Fitting a helical minibinder to an archaeal DNA-binding protein

The chemical problem at this site is a mixed surface: aliphatic and aromatic side chains, mostly on helices, lie among lysines, glutamates and an arginine. A binder has to cover the greasy parts without stranding the charges. The target is a DNA-binding protein, or possibly one domain of it, from an unclassified Candidatus Bathyarchaeota archaeon.

Target sequence: MVPIANLCRRYLMEKSGRVREEVKWWVEVARKNLERAEASVERGDFEAAVFWSQQTVEFMLKALVLFKGMLPPKTHNLVELYGLVRDLVGDVAEELLSELTPYYSISRYPDIFPGVPVVHRNTALRFLKFSRELFRKACEVMGVEV

The starting binder, a 66-residue helical protein: SRELVREFLRLAERLIDRAKREGNERLIDRVFAMALMLYYMEDGDEDEYREALRAAIRRLRRELAR

Backbone model:
């Protein structure tokens, strides 16, 4: 167990899930990621678009975990994160979460993933739409203005 | 980084204890904000993480000296 994590968990327990300012920070980062995904599609950079779509979903799912008063795990696995907040967001396309998960690494770890799969426009648009819908749903659940 | 983390936690606990006695909820929230930032930085760039730890330690020491 990481020692800093223990201090964070203790604070979260004492706040009884009242972490609204911290959640707003996570939502703001996710909103910027969504804007970057949209801009990437507009300029035809579909690999970047799916990267930022993944980052949008990851940050919003982590925001939901924090909103429940839990310390978000340091993972990029969107299915794992969704499992922690399924009761809040309801049904989503879990296959899309699974398909989107690996794109967290496109621009950060080129050495580990030496090729970036070619991402077609329709694929980028599908993930962008999914990420936008999840972003809006999560904001509605948390009572945060988009 | 283990020694810096231990020092940060020691100072954070002392400041939180003082802030609780004084009813200073804002100070508790600021210490938590530092801890949360460090929690997410600990798996990133080692040099940036160590510098953030040192900066946080300096800020806690300043607050405790008041």
């Amino acid at each position: 167990m990481v020692p800093i994590a223990n201090l964070c968990r203790r604070y979260l327990m004492e706040k009884s899930g009242r972490v609204r300012e911290e959640v707003k920070w996570w939502v703001e980062v996710a909103r910027k990621n969504l804007e970057r995904a949209e801009a990437s599609v507009e300029r035809g950079d579909f690999e970047a678009a799916v990267f930022w779509s993944q980052q949008t979903v990851e940050f919003m799912l982590k925001a939901l975990v924090l909103f429940k008063g839990m310390l978000p795990p340091k993972t990029h696995n969107l299915v794992e994160l969704y499992g922690l907040v399924r009761d809040l967001v309801g049904d989503v396309a879990e296959e899309l979460l699974s398909e989107l998960t690996p794109y967290y690494s496109i621009s950060r770890y080129p050495d580990i993933f030496p090729g970036v799969p070619v991402v077609h426009r329709n694929t980028a648009l599908r993930f962008l739409k999914f990420s936008r819908e999840l972003f809006r749903k999560a904001c509605e659940v948390m009572g945060v203005e988009v | 980084s283990r020694e810096l983390v231990r020092e940060f936690l020691r100072l954070a606990e002392r400041l939180i204890d003082r802030a609780k006695r004084e009813g200073n909820e804002r100070l508790i929230d600021r210490v938590f904000a530092m801890a949360l930032m460090l929690y997410y930085m600990e798996d990133g760039d080692e040099d940036e993480y160590r510098e953030a730890l040192r900066a946080a330690i300096r800020r806690l020491r300043r607050e405790l000296a008041r």

All structures and effects here are a model's predictions, plausible but unverified by experiment. Each mutant is made from, and compared with, the template, meaning the best design so far.

The first mutant combines V5L, E13L and A35V. In the binder's first helix, V5 rests against target I4 and E13 forms a salt bridge with target R10; in the second, A35 grazes target I4, L7 and C8. The model says these edits weaken the interface. It finds no reliable placement for the mutant. Leucine cannot keep the salt bridge, a plausible cost, but the edits are not separated.

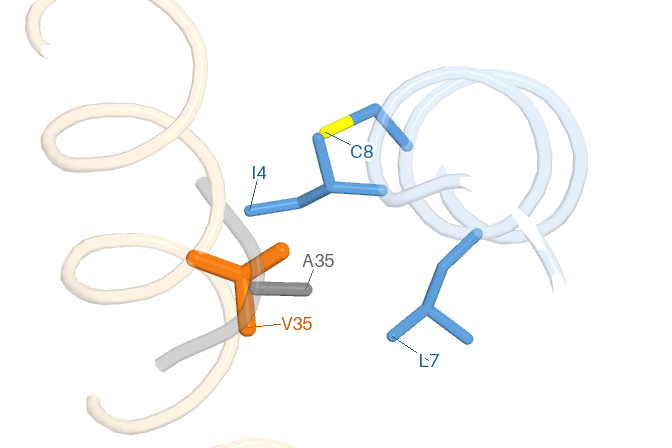
Binder edit A35V beside target I4, L7 and C8, with the old side chain gray, the new one orange and target residues blue. The close-ups each come from a single predicted structure, whose polar contacts are dashed; the text counts only contacts that most of the models share.

I16T changes a first-helix isoleucine that just reaches target L7. Compared with the template, the mutant shows no real change in predicted affinity. The threonine lies against target Y11 and hydrogen-bonds to it, while binder D29 loses its own bond to that tyrosine, so this may be an even trade. The template stays.

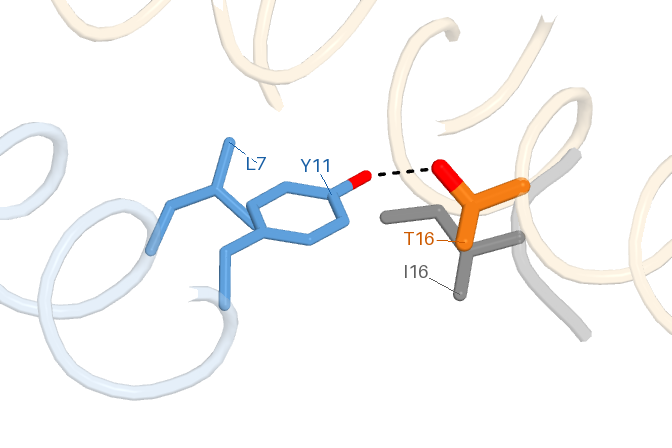
I16T with target L7 and Y11.

L9Y and A12N both fall in the first helix, where L9 sits against target P3, I4 and L7, and A12 brushes L7. Their predicted effect on binding is a reduction. The tyrosine hydrogen-bonds to the backbone of target V2 and I4 but leaves L7, and the asparagine gains nothing. Perhaps polar groups serve this aliphatic patch less well, though either edit could be responsible.

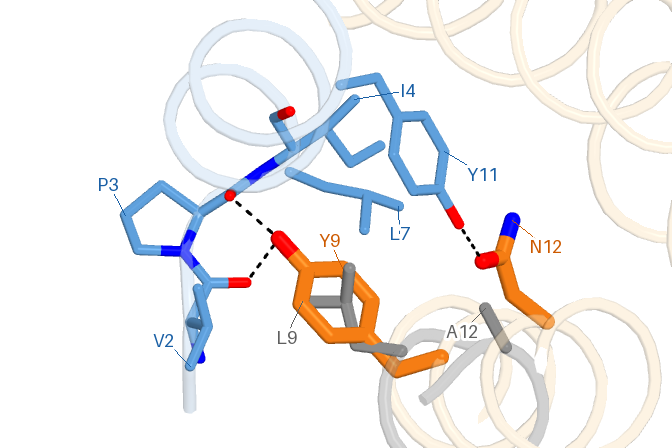
L9Y and A12N with target V2, P3, I4, L7 and Y11.

M37V shortens a second-helix residue with no persistent target contact. Predicted binding holds. The valine makes no steady contact either, which probably explains the indifference, and the edit is not kept.

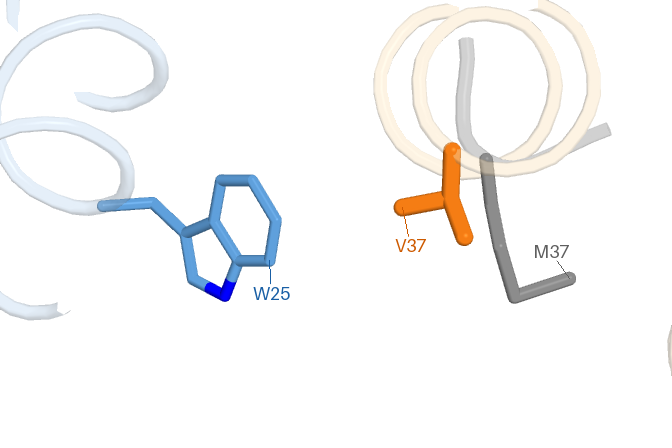
M37V near target W25.

Next come L36I, Y39Q and G44T. Binder L36 lightly touches target C8, E22, W26 and L71; Y39 lies against A5, L71 and K74, with a backbone hydrogen bond to K74; and G44, in a loop, has no lasting contact. Judged against the template, the set confers diminished binding in the model. No dependable pose emerges. Branching near the backbone at 36, or losing a flexible loop glycine, might be the trouble.

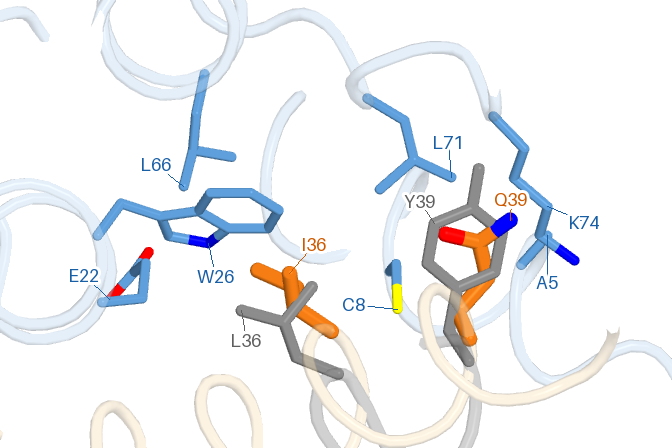
Y39Q and L36I with target A5, C8, E22, W26, L66, L71 and K74.

A12N returns with F32W. Binder A12 skims target L7, while F32, on the second helix, nestles among target C8, Y11, L12 and E22. The bottom line is poorer predicted binding, and the model cannot settle on a complex. An indole may be too large here, but A12N has now appeared in two weaker mutants and is equally suspect.

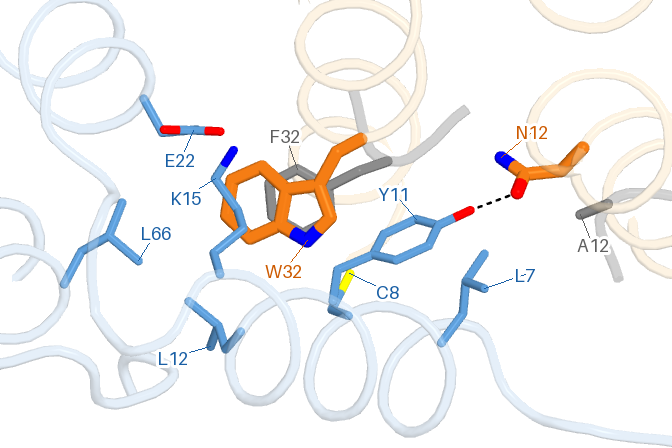
F32W and A12N with target L7, C8, Y11, L12, K15, E22 and L66.

The next mutant joins I16T, F32L and Y39N. Binder I16 grazes target L7, F32 contacts C8, Y11, L12 and E22, and Y39 contacts A5, L71 and K74. The model says the trio strengthens the interface, and it becomes the template. T16 again bonds to Y11, L32 keeps Y11, L12 and E22, and N39 retains only A5. Binder Y40 now reaches target F59, although it gives up a hydrogen bond to the P72 backbone. Removing two rings may let the second helix seat differently. Since I16T alone was neutral, the other edits probably matter, but their shares are unknown.

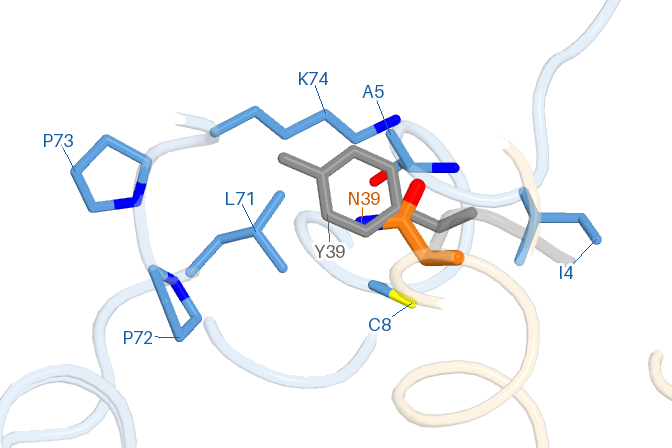
Y39N with target I4, A5, C8, L71, P72, P73 and K74.

M37V is now paired with I57R. In this template binder M37 leans on target W25, while I57, in the third helix, makes no steady contact. The mutant shows a gain in predicted affinity, and both edits are carried forward. Valine keeps W25 and arginine stays out of the interface, so the contacts do not explain the gain.

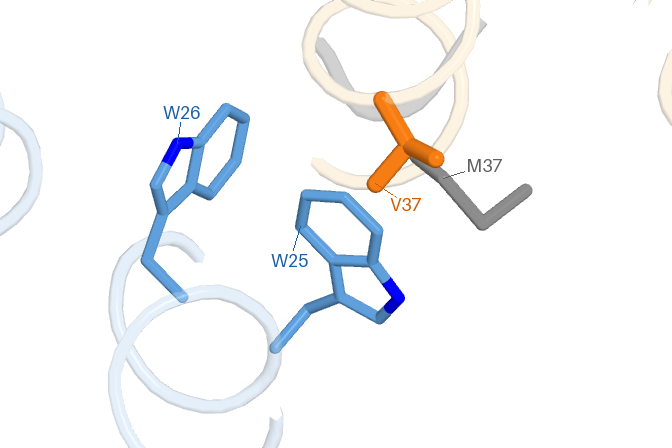
M37V with target W25 and W26.

A35L enlarges the second-helix alanine that only skirts target I4, L7 and C8. The computed effect on binding is an improvement, and this is the new template. The leucine settles against target L7 and Y11, apparently filling hydrophobic space that a methyl group left open. Its neighbours adjust: binder E13 picks up L7 and N39 picks up I4, while T16 loses its hydrogen bond to Y11.

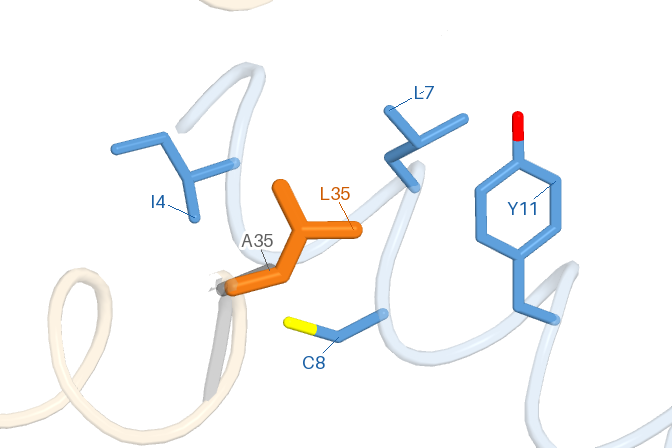
A35L with target I4, L7, C8 and Y11.

A56S alters a third-helix alanine that has no regular contact with the target. Modelled binding holds. The serine also stays clear, so its hydroxyl presumably has nothing to offer the interface, and the template is unchanged.

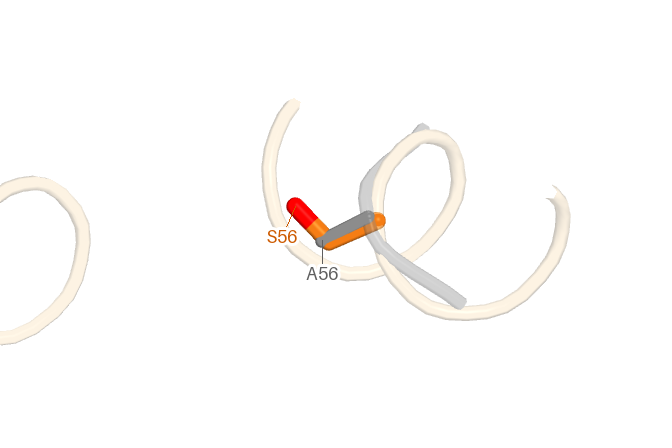
A56S, with no target residue close enough to draw.

E51A removes a charge from the same helix, again away from the interface. It confers no appreciable change in predicted binding. The alanine touches no target residue, and a new hydrogen bond from binder N39 to the target A5 backbone brings no evident benefit. The edit is left behind.

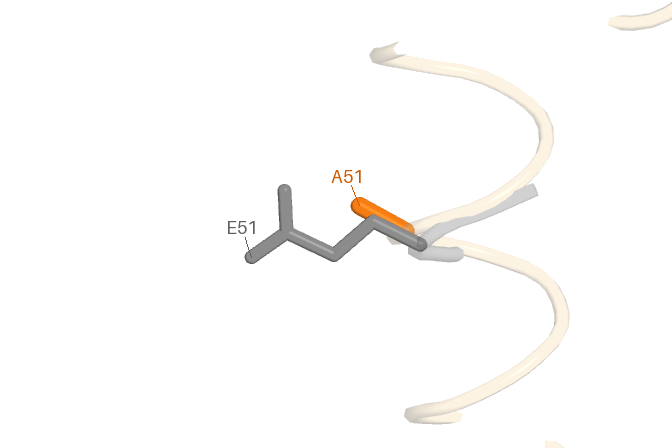
E51A, with no target residue near enough to show.

R30I and A33G change second-helix residues that lie against target E21 and E22, respectively. The upshot is much poorer predicted binding. Isoleucine loses E21, glycine hardly reaches E22, and binder D29 also slips off E21. The pair removes a positive charge beside an acidic patch and puts a poor helix former into a helix; either could account for the drop.

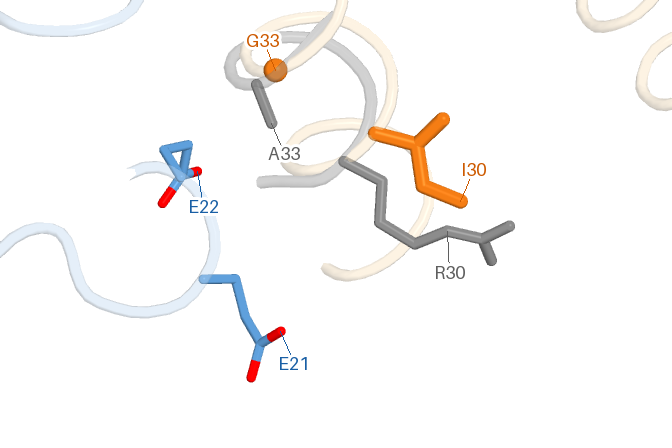
A33G and R30I with target E21 and E22.

L35Y, Y40W and D43E all enlarge second-helix residues. L35 contacts target L7 and Y11, Y40 lies among W25, W26 and F59, and D43 forms a salt bridge with K74. The model says the edits greatly weaken the interface, and it cannot place the binder with confidence. Crowding by the bigger rings is a reasonable guess, though no edit is isolated.

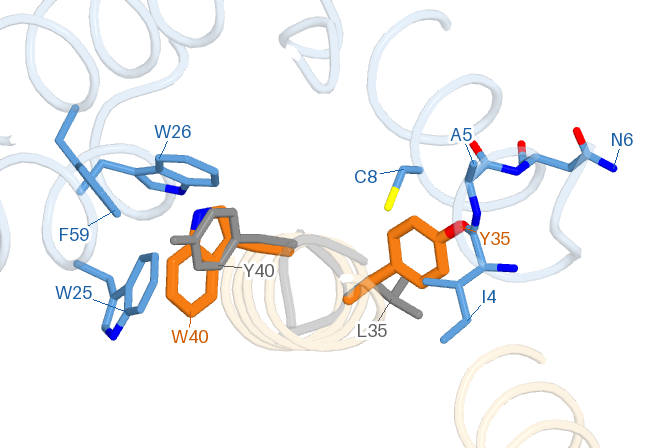
Y40W and L35Y, laid onto the earlier design's pose, with target I4, A5, N6, C8, W25, W26 and F59.

R6A trims a first-helix arginine with no stable target contact. Predicted affinity is essentially unchanged from the template, which stays. The alanine merely brushes target M1, suggesting that this position is peripheral.

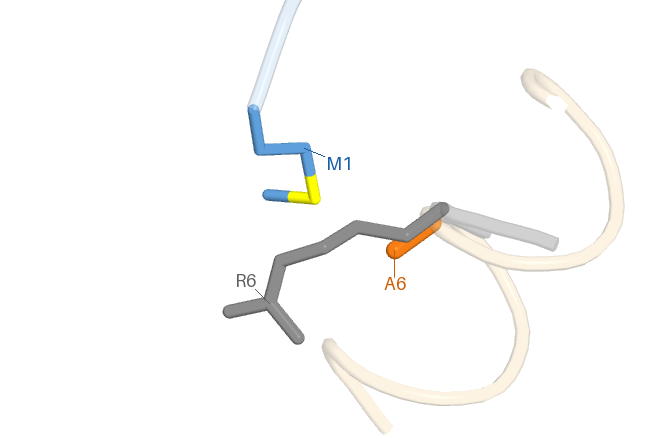
R6A near target M1.

L35I and L36M swap adjacent binder leucines, the first against target L7 and Y11, the second against C8, E22 and L66. The predicted effect on binding is a large reduction, with no trustworthy pose. Both replacements are hydrophobic and similar in size to leucine, so shape probably matters. Isoleucine branches next to the backbone, like the valine tried at 35 earlier, but neither was tested alone.

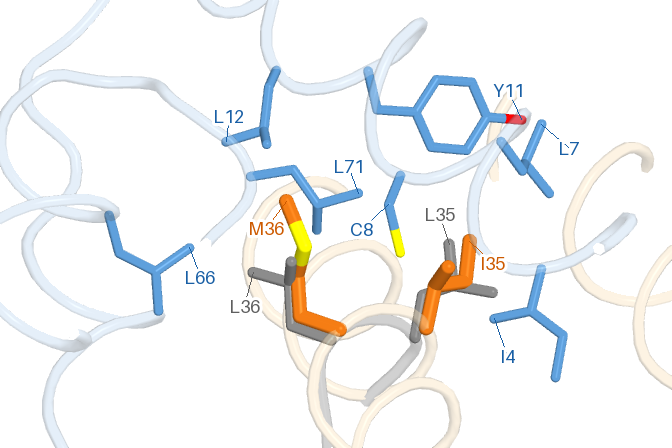
L36M and L35I, laid onto the earlier design's pose, with target I4, L7, C8, Y11, L12, L66 and L71.

E13D takes one methylene from the binder glutamate that rests on target L7 and pairs with R10. Predicted binding worsens sharply, and the model no longer finds a convincing complex. Because the charge is preserved, the likely issue is reach: glutamate can cover L7 and still meet the arginine. Aspartate is also less comfortable in a helix.

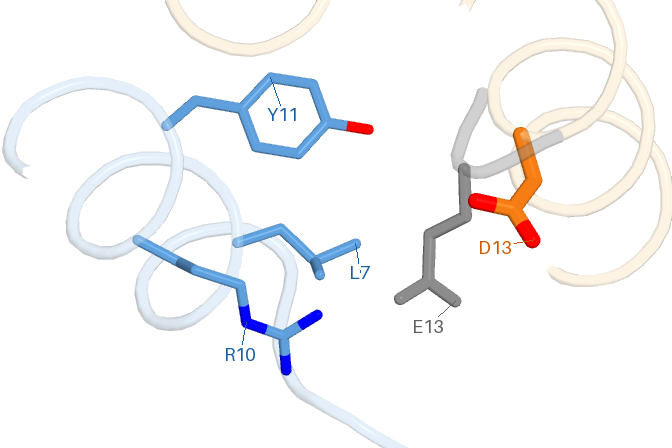
E13D with target L7, R10 and Y11.

L32V, L36V and V37R run along the second helix. L32 contacts target Y11, L12 and E22; L36 contacts C8, E22 and L66; and V37 contacts W25. Together they confer greatly diminished binding in the model. V32 exchanges E22 for K15, V36 shifts to W26, L66 and L71, and R37 keeps W25. The shorter valines both abandon E22 and may underfill the centre of the interface, although the arginine could contribute.

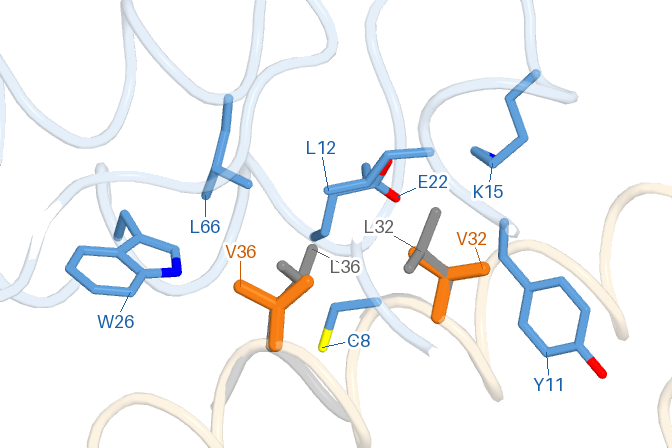
L36V and L32V with target C8, Y11, L12, K15, E22, W26 and L66.

D29N neutralizes a second-helix aspartate that forms a salt bridge with target K15, touches E21 and sits near the like charge of E22. The bottom line is that predicted binding is unaffected. Asparagine hydrogen-bonds to K15 and lies against both glutamates, so relief of repulsion may offset the lost ion pair. The template stands.

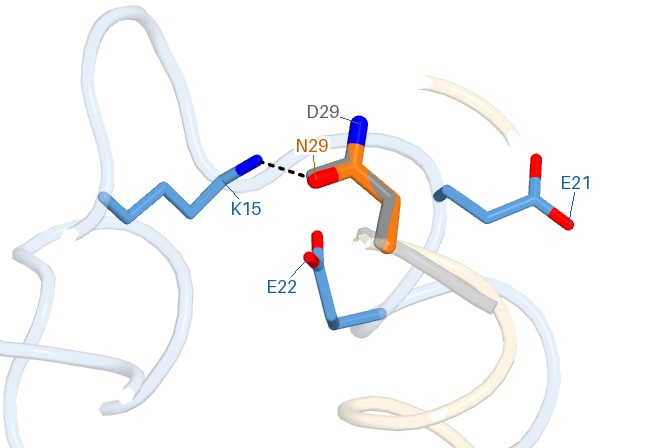
D29N with target K15, E21 and E22.

The best design overall is the template established by A35L, carrying I16T, F32L, A35L, M37V, Y39N and I57R. It is predicted to bind far better than the start, with a confidently modelled interface.

Final sequence: SRELVREFLRLAERLTDRAKREGNERLIDRVLAMLLVLNYMEDGDEDEYREALRAARRRLRRELAR

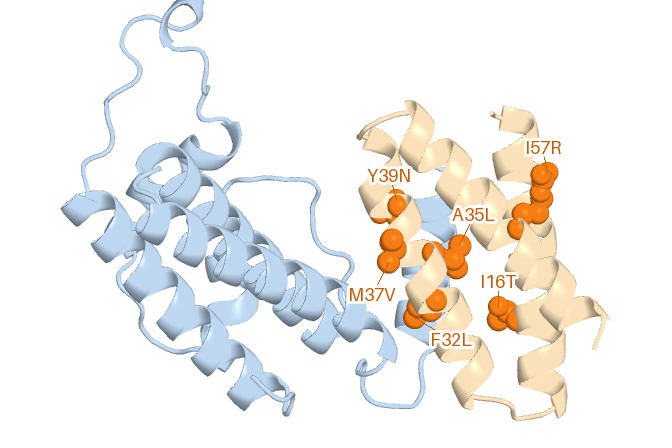
The final complex, target pale blue and binder pale orange, with side chains that differ from the start as orange spheres.

For this target, the predictions favor a central group of leucines at binder positions 32, 35 and 36, covering target L7, C8, Y11, L12 and L66; the evidence is most direct at 35. Around them, binder V5 and L9 cover the aliphatic patch at target I4, T16 meets Y11, and V37 and Y40 meet the aromatics around W25. The compact N39 sits by target I4 and A5.

Among the charges, the predictions favor a full-length glutamate at binder 13 for target R10. The best design also pairs binder K20 with target E14, and binder E42 and D43 with target K74, and keeps R30 and A33 against the target's E21 and E22. Position 29 accepts aspartate or asparagine, and the edits at 6, 51 and 56 make little difference. The clearest thing to avoid is shortening E13. Larger rings at 32, 35 or 40, beta-branched residues in place of the central leucines, asparagine at 12 and glycine at 33 also look unfavorable, though each was seen only alongside other edits.